How can a small protein grip a helix whose hydrophobic stripe is bordered by charges? The target, a syntaxin N-terminal domain-containing protein from Brassica cretica, presents aliphatic and aromatic side chains flanked by arginines and aspartates, and a 72-residue minibinder lays two helices along them. All structures and binding effects here are computational predictions, with no experimental measurement behind them.

Target sequence: MTRSATLEESMQRIGALDNNVDELRRRFDSLDDRFNRFVATTEVNNQSKETKMDERFSSLESTLTAFIATIQQSNPRSSQPESSGANPTQEDPRNLNQSLLQTVSYSDKPSLEQ

Starting binder: SEKEEIRAAIRYIFRQIYAIRRLNARVKARIKAAKKAGADDDIIEEYEDYLKDLNKLLEQYVKVAKELAEEL

The predicted pose of the binder on its target:
């Protein structure tokens, strides 16, 4: 059984290329794991920021309620000084409480069809 | 017959090229997602290096297919 040298050499090169593709697929899985851990960490940090914002909101509500109660006890003229909380870092009043459950909509099949 | 083996090898190469192009598209989508999520430059650079290696493999498969086609 004889093949041309070109055909035999090409089949060997195809085999080597297939091995390289297998190695790249394993490398992609490793990169994907690192990215998925980054996304998970980012979601945890975002939840911490929302918890912090909720705590500041609750503290502000408590302070304001106590201030209003004090004024209502002693003075019909209500003047509200504009003492804000320590630092408002975000001004998204309602969107902060929306669900963090974001379905990352990306398809695993970006290619249409064949 | 040798020509039938050459044609079979070329068809196999095209199937591999198609699979690699699909993988290429997935990696590009991951780069876009990583940039949007604010991932570290290290992660983005590794995906971009992966794309470069993938494109080099594509070129090598194409080269083998062209050399085989010259034998037909």
């Amino acid at each position: 059984m004889t093949r041309s040298a070109t055909l035999e050499e090409s089949m060997q090169r195809i085999g080597a290329l297939d091995n390289n593709v297998d190695e790249l697929r394993r490398r992609f899985d490793s990169l994907d794991d690192r990215f998925n851990r980054f996304v998970a960490t980012t979601e945890v940090n975002n939840q911490s920021k929302e918890t912090k914002m909720d705590e500041r909101f609750s503290s502000l509500e408590s302070t304001l309620t106590a201030f209003i109660a004090t004024i209502q006890q002693s003075n019909p003229r209500s003047s509200q000084p504009e003492s804000s909380g320590a630092n408002p870092t975000q001004e998204d009043p309602r969107n902060l409480n929306q669900s963090l459950l974001q379905t990352v909509s990306y398809s695993d099949k970006p290619s249409l069809e064949q | 017959s040798e020509k039938e083996e050459i044609r079979a090898a070329i068809r196999y190469i095209f199937r591999q090229i198609y699979a690699i192009r699909r993988l290429n598209a997935r990696v590009k989508a991951r780069i876009k997602a990583a940039k949007k999520a604010g991932a570290d430059d290290d992660i983005i650079e590794e995906y971009e290096d992966y794309l470069k290696d993938l494109n080099k493999l594509l070129e090598q498969y194409v080269k083998v297919a062209k050399e085989l086609a010259e034998e037909l």

Each mutant is made from the parent sequence, the best binder so far, and compared with it. Mutations are always in the binder.

What happens with E2D and Y18K? The pair is predicted to be tolerated, and the parent sequence stays. Binder E2 hydrogen-bonds to target S4 and rests against L7, whereas the shorter aspartate only grazes them, and the binder shifts. Position 18 makes no lasting contact either way.

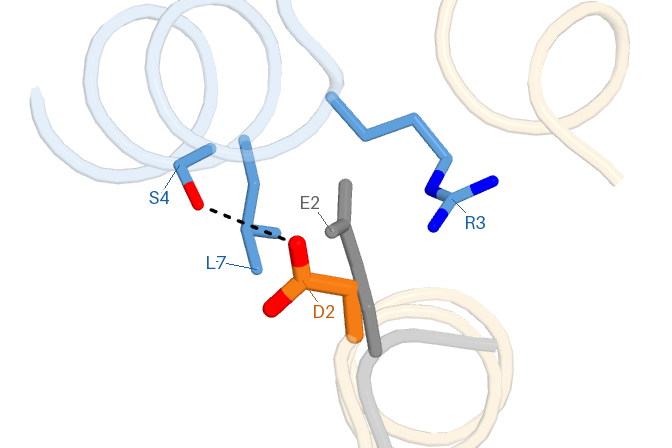
E2D near target R3, S4 and L7, with the old binder overlaid on the new pose, the old side chain gray, the new orange and target residues blue. Dashes in these pictures mark polar contacts in a single prediction; the text goes by what most predictions agree on, which may be fewer bonds.

How do I20F and Y47H fare? Predicted binding is about unchanged, so neither is kept. Position 20 still meets target V21. Histidine at 47 retains target L31 but gives up tyrosine's contacts with F28 and F35 and its hydrogen bonds to D32 and the L31 backbone. The contacts do not explain why this costs so little.

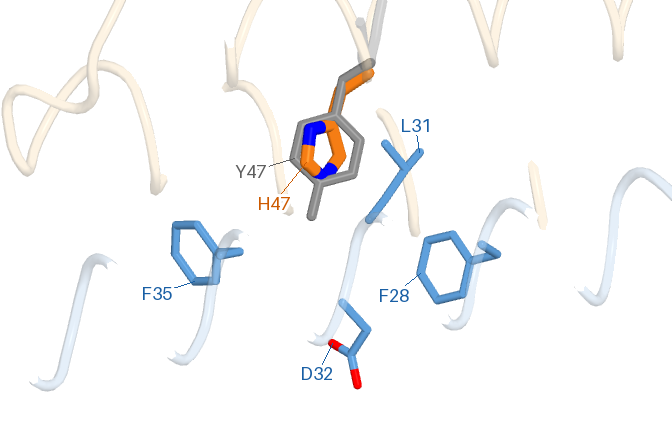
Y47H beside target F28, L31, D32 and F35.

What follows from E46R and L54F? This mutant is an equivalent predicted binder and is set aside. Arginine replaces a salt bridge to target R34 with neighboring positive charges, while phenylalanine reaches target L24 more fully than leucine does. The effects may offset each other.

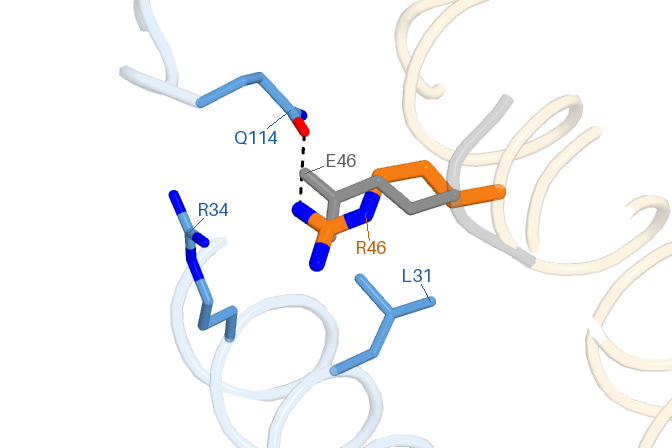
E46R with target L31 and R34.

What about Q16I with E46K? The result is a poorer predicted binder, and the parent sequence stands. Lysine also puts positive charge near target R34, and position 16 loses its faint contact with target D18. The binder shifts, taking its I20 off target V21. Since arginine at 46 is tolerated, charge reversal alone may not explain the loss.

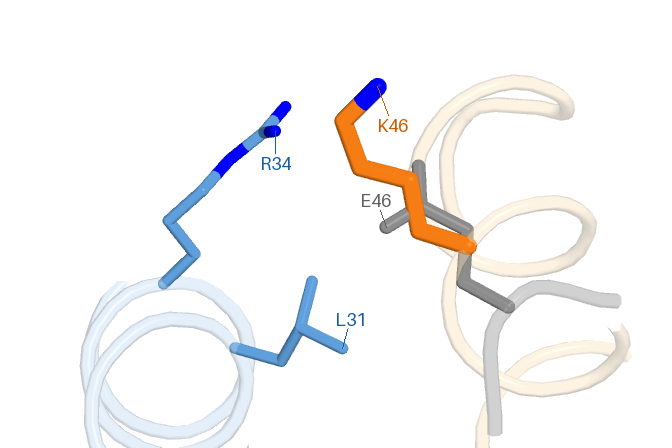
E46K with target L31 and R34.

How do I6D, A39R and E67K affect binding? They are predicted to be damaging and are dropped. Position 6 trades hydrophobic contact with target L7 for a salt bridge to R3, and position 39 nearly loses target F38. Lysine at 67 pairs with target E9 but sits near R13, the glutamate's former partner. The new salt bridges apparently cannot repay these losses.

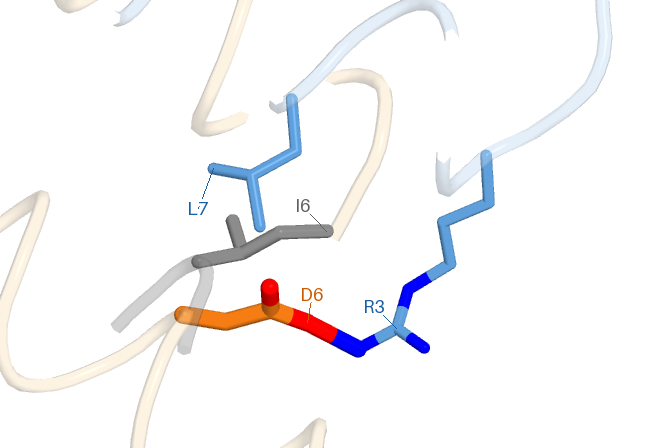
I6D near target R3 and L7.

What do E2L, V27T and L57I do? Together they are predicted to be advantageous, and this mutant becomes the parent sequence. Leucine at 2 gives up a hydrogen bond but lies against target R3, S4 and L7. Isoleucine at 57 keeps target N20, V21 and L24, while threonine at 27 only brushes target F28. Broader packing at position 2 may help, though no mutation is tested alone.

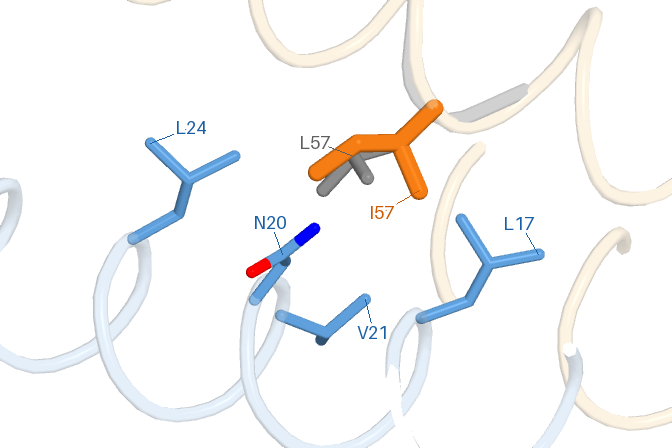
L57I among target L17, N20, V21 and L24.

Where do I13Y and Y50F lead? They give a far poorer predicted binder and are discarded. Tyrosine at 13 leaves target I14 for S10 and L17, and binder L2 loses target S4 and L7. Phenylalanine at 50 keeps its hydrophobic neighbors but cannot hydrogen-bond to the backbone of target L24. Bulk at 13 may disturb the fit, although the two effects cannot be separated.

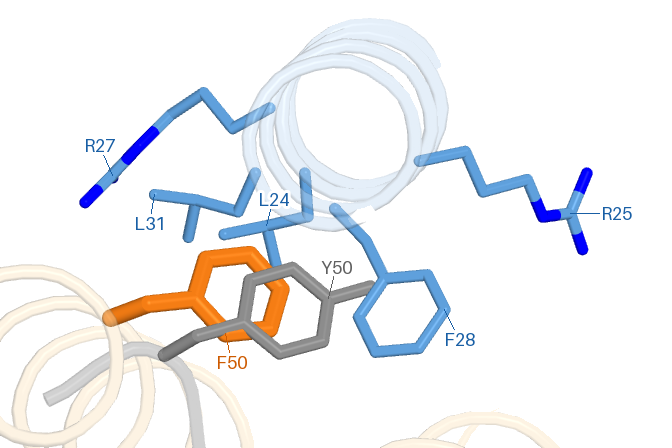
Y50F among target L24, R27, F28 and L31.

How does a mutant with K3D, D40P and V64I compare? It is a better predicted binder, and all three mutations carry forward. Aspartate at 3 turns a like-charge encounter with target R3 into a salt bridge. Proline in the loop settles against target F38, which the old aspartate scarcely reaches, and isoleucine at 64 offers more hydrocarbon to the same target residues, S10, R13 and I14. Any of these could contribute.

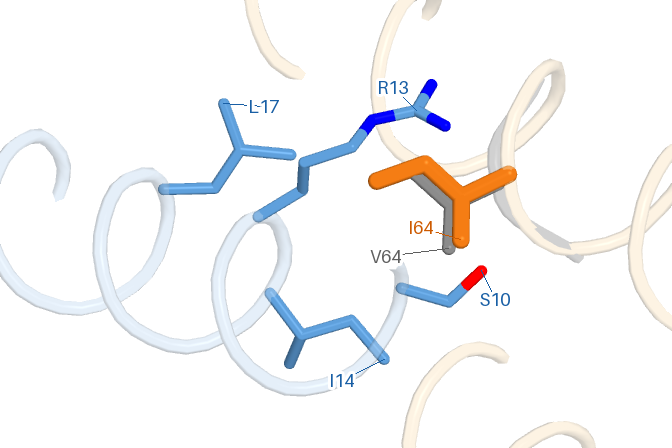
V64I beside target S10, R13, I14 and L17.

What is the effect of Y50I and D53A? The pair is predicted to be advantageous and joins the parent sequence. Position 50 keeps target F28 and exchanges L24 for R27. Alanine at 53 forfeits a salt bridge to target R27 but still touches L24. Binder L23, I43 and L54 gain contact with target F28, L31 and L24, respectively, suggesting that smaller side chains let their neighbors fit more closely.

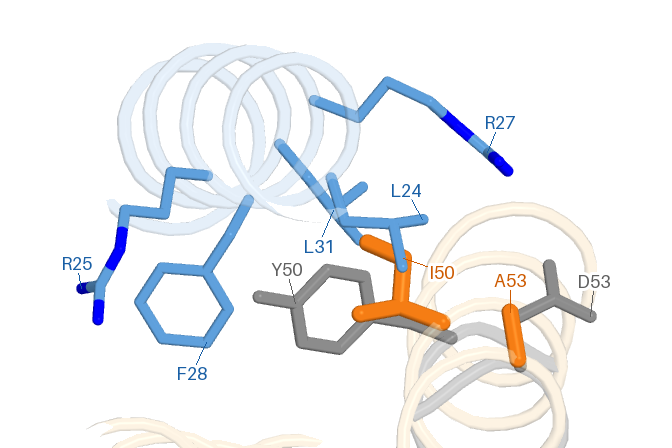
Y50I and D53A near target L24, R27, F28 and L31.

Do R26K and E46S change anything? Both are predicted to be tolerated together, leaving the parent sequence in place. Position 26 still leans on target F28, and position 46 on target L31. The lost salt bridge to target R34 therefore seems dispensable.

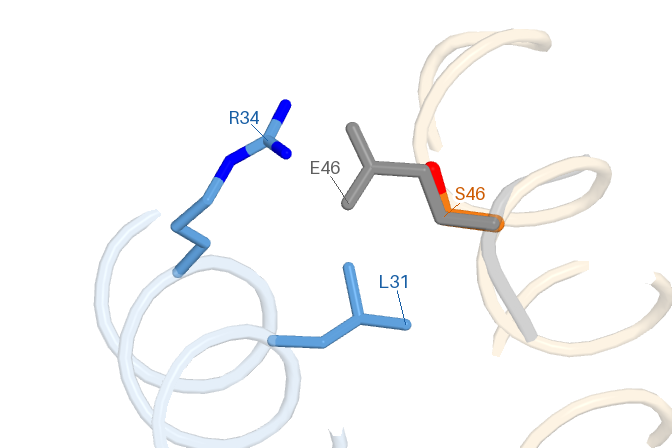
E46S beside target L31 and R34.

What comes of Y12H, I20V and A69R? Predicted binding stays level, and none is adopted. Histidine preserves the hydrogen bond to target D18 but loses tyrosine's packing against I14 and D18; binder Q16 now bonds to that aspartate, perhaps compensating. Valine still reaches target V21, and position 69 stays off the interface.

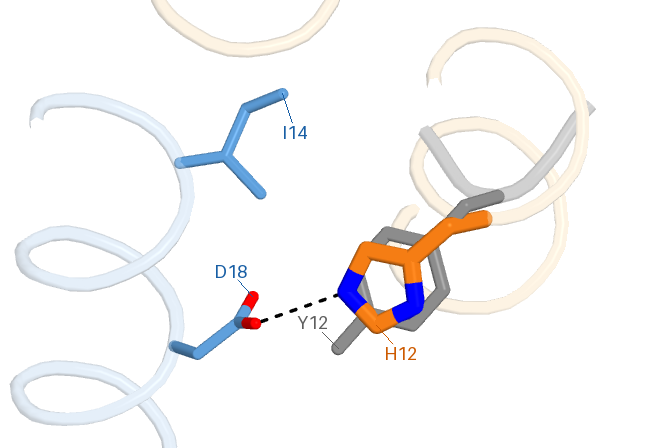
Y12H with target I14 and D18.

How do E5K, E46S and D49E turn out? They yield a comparable predicted binder and are not retained. Position 5 touches target L7 with either charge. Serine again removes the salt bridge to target R34, while the longer acid at 49 forms one with target R27, without evident net benefit.

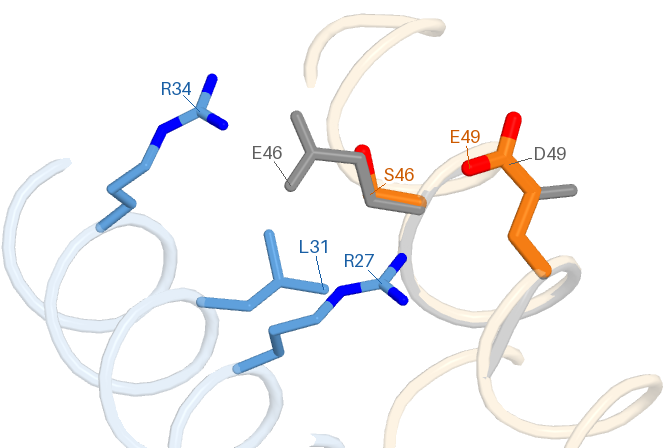
E46S and D49E near target R27, L31 and R34.

And A34S, K36E and E48Q? These are predicted to be tolerated, with no change of parent sequence. Serine, small like alanine, still fits against target F35, and positions 36 and 48 have no persistent target partner before or after.

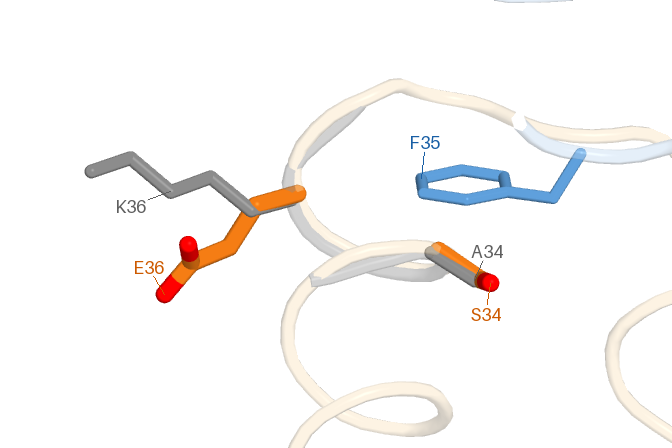
A34S and K36E with target F35.

What if A19G accompanies E46S? The predicted effect is neutral, so the parent sequence remains. Glycine loses only a glancing contact with target R25, and serine once more keeps target L31 without bridging to R34.

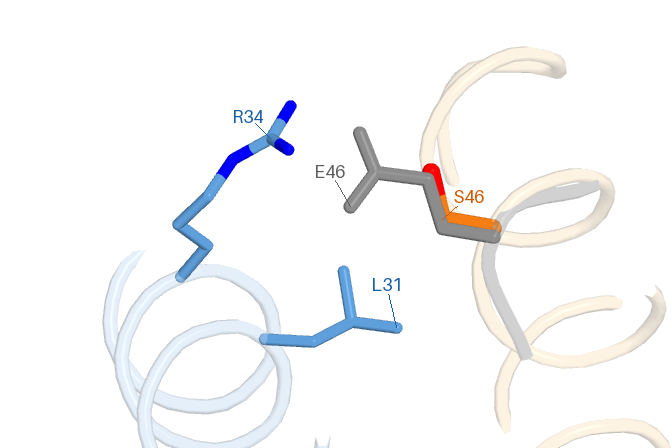
E46S next to target L31 and R34.

How does the binder respond to L23A and R30K? The mutations are predicted to be tolerated but are not carried forward. Alanine falls short of target R25 and F28, while lysine loses target F35 yet keeps F28 and the salt bridge to D32. Binder T27 now meets target F28, which may soften the losses.

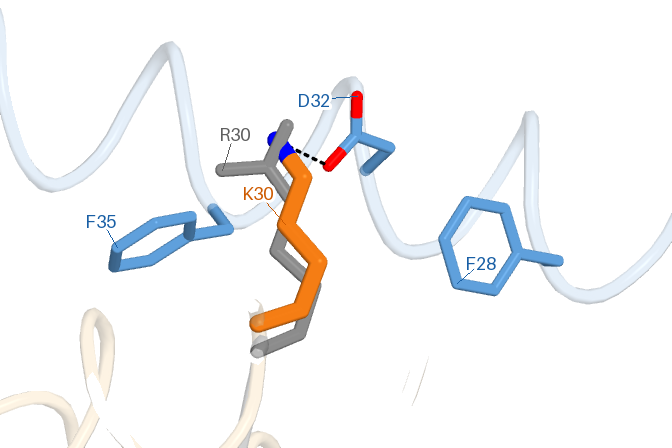
R30K among target F28, D32 and F35.

What results from L23R, R26M and I57V? This is neither a better nor a poorer predicted binder, and the parent sequence holds. Arginine at 23 leaves target F28 and lies by the like-charged R25. Methionine keeps target F28, joined by binder T27, while valine retains target L17 but loses N20 and V21. The contacts leave this tolerance largely unexplained.

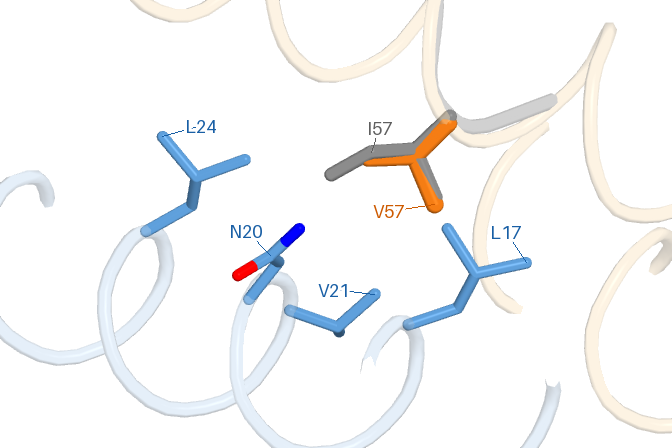
I57V beside target L17, N20, V21 and L24.

The best design overall carries E2L, K3D, V27T, D40P, Y50I, D53A, L57I and V64I. It is a far better predicted binder than the start, and its interface is modelled with confidence.

Final binder: SLDEEIRAAIRYIFRQIYAIRRLNARTKARIKAAKKAGAPDDIIEEYEDILKALNKILEQYVKIAKELAEEL

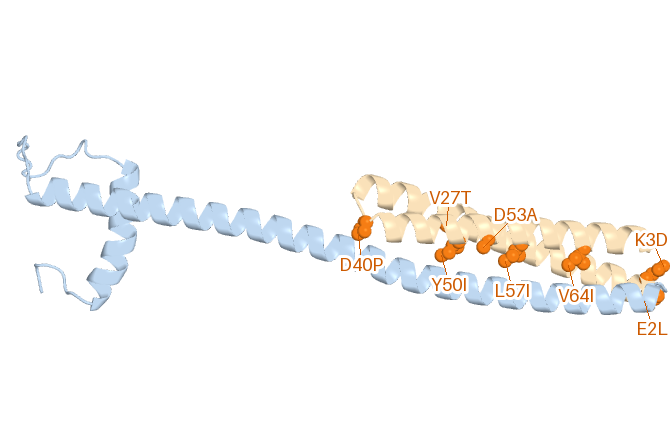
The whole final complex, with the target pale blue, the binder pale orange and side chains that differ from the start as orange spheres.

For this target, the predictions favor hydrophobic cover along the whole stripe. Binder I6 and L68 meet target L7, binder I13 and I64 meet target I14, and binder I20 and I57 meet target V21. Farther along, binder Y47 spans target F28, L31 and F35, and the loop's A39 and P40 cover target F38. Leucine at 2, isoleucine at 50 and alanine at 53 belong to favored combinations, though none is isolated.

At the edges, the favored design pairs acids at 3 and 67 with target R3 and R13, a base at 30 with target D32, and hydrogen-bond donors at 12 and 61 with target D18. Salt bridges from 46 and 53 appear optional. The combinations to avoid are I13Y with Y50F above all, then Q16I with E46K, and I6D with A39R and E67K. Overall, the predictions favor well-fitted nonpolar side chains on the stripe, with complementary charges kept to its borders.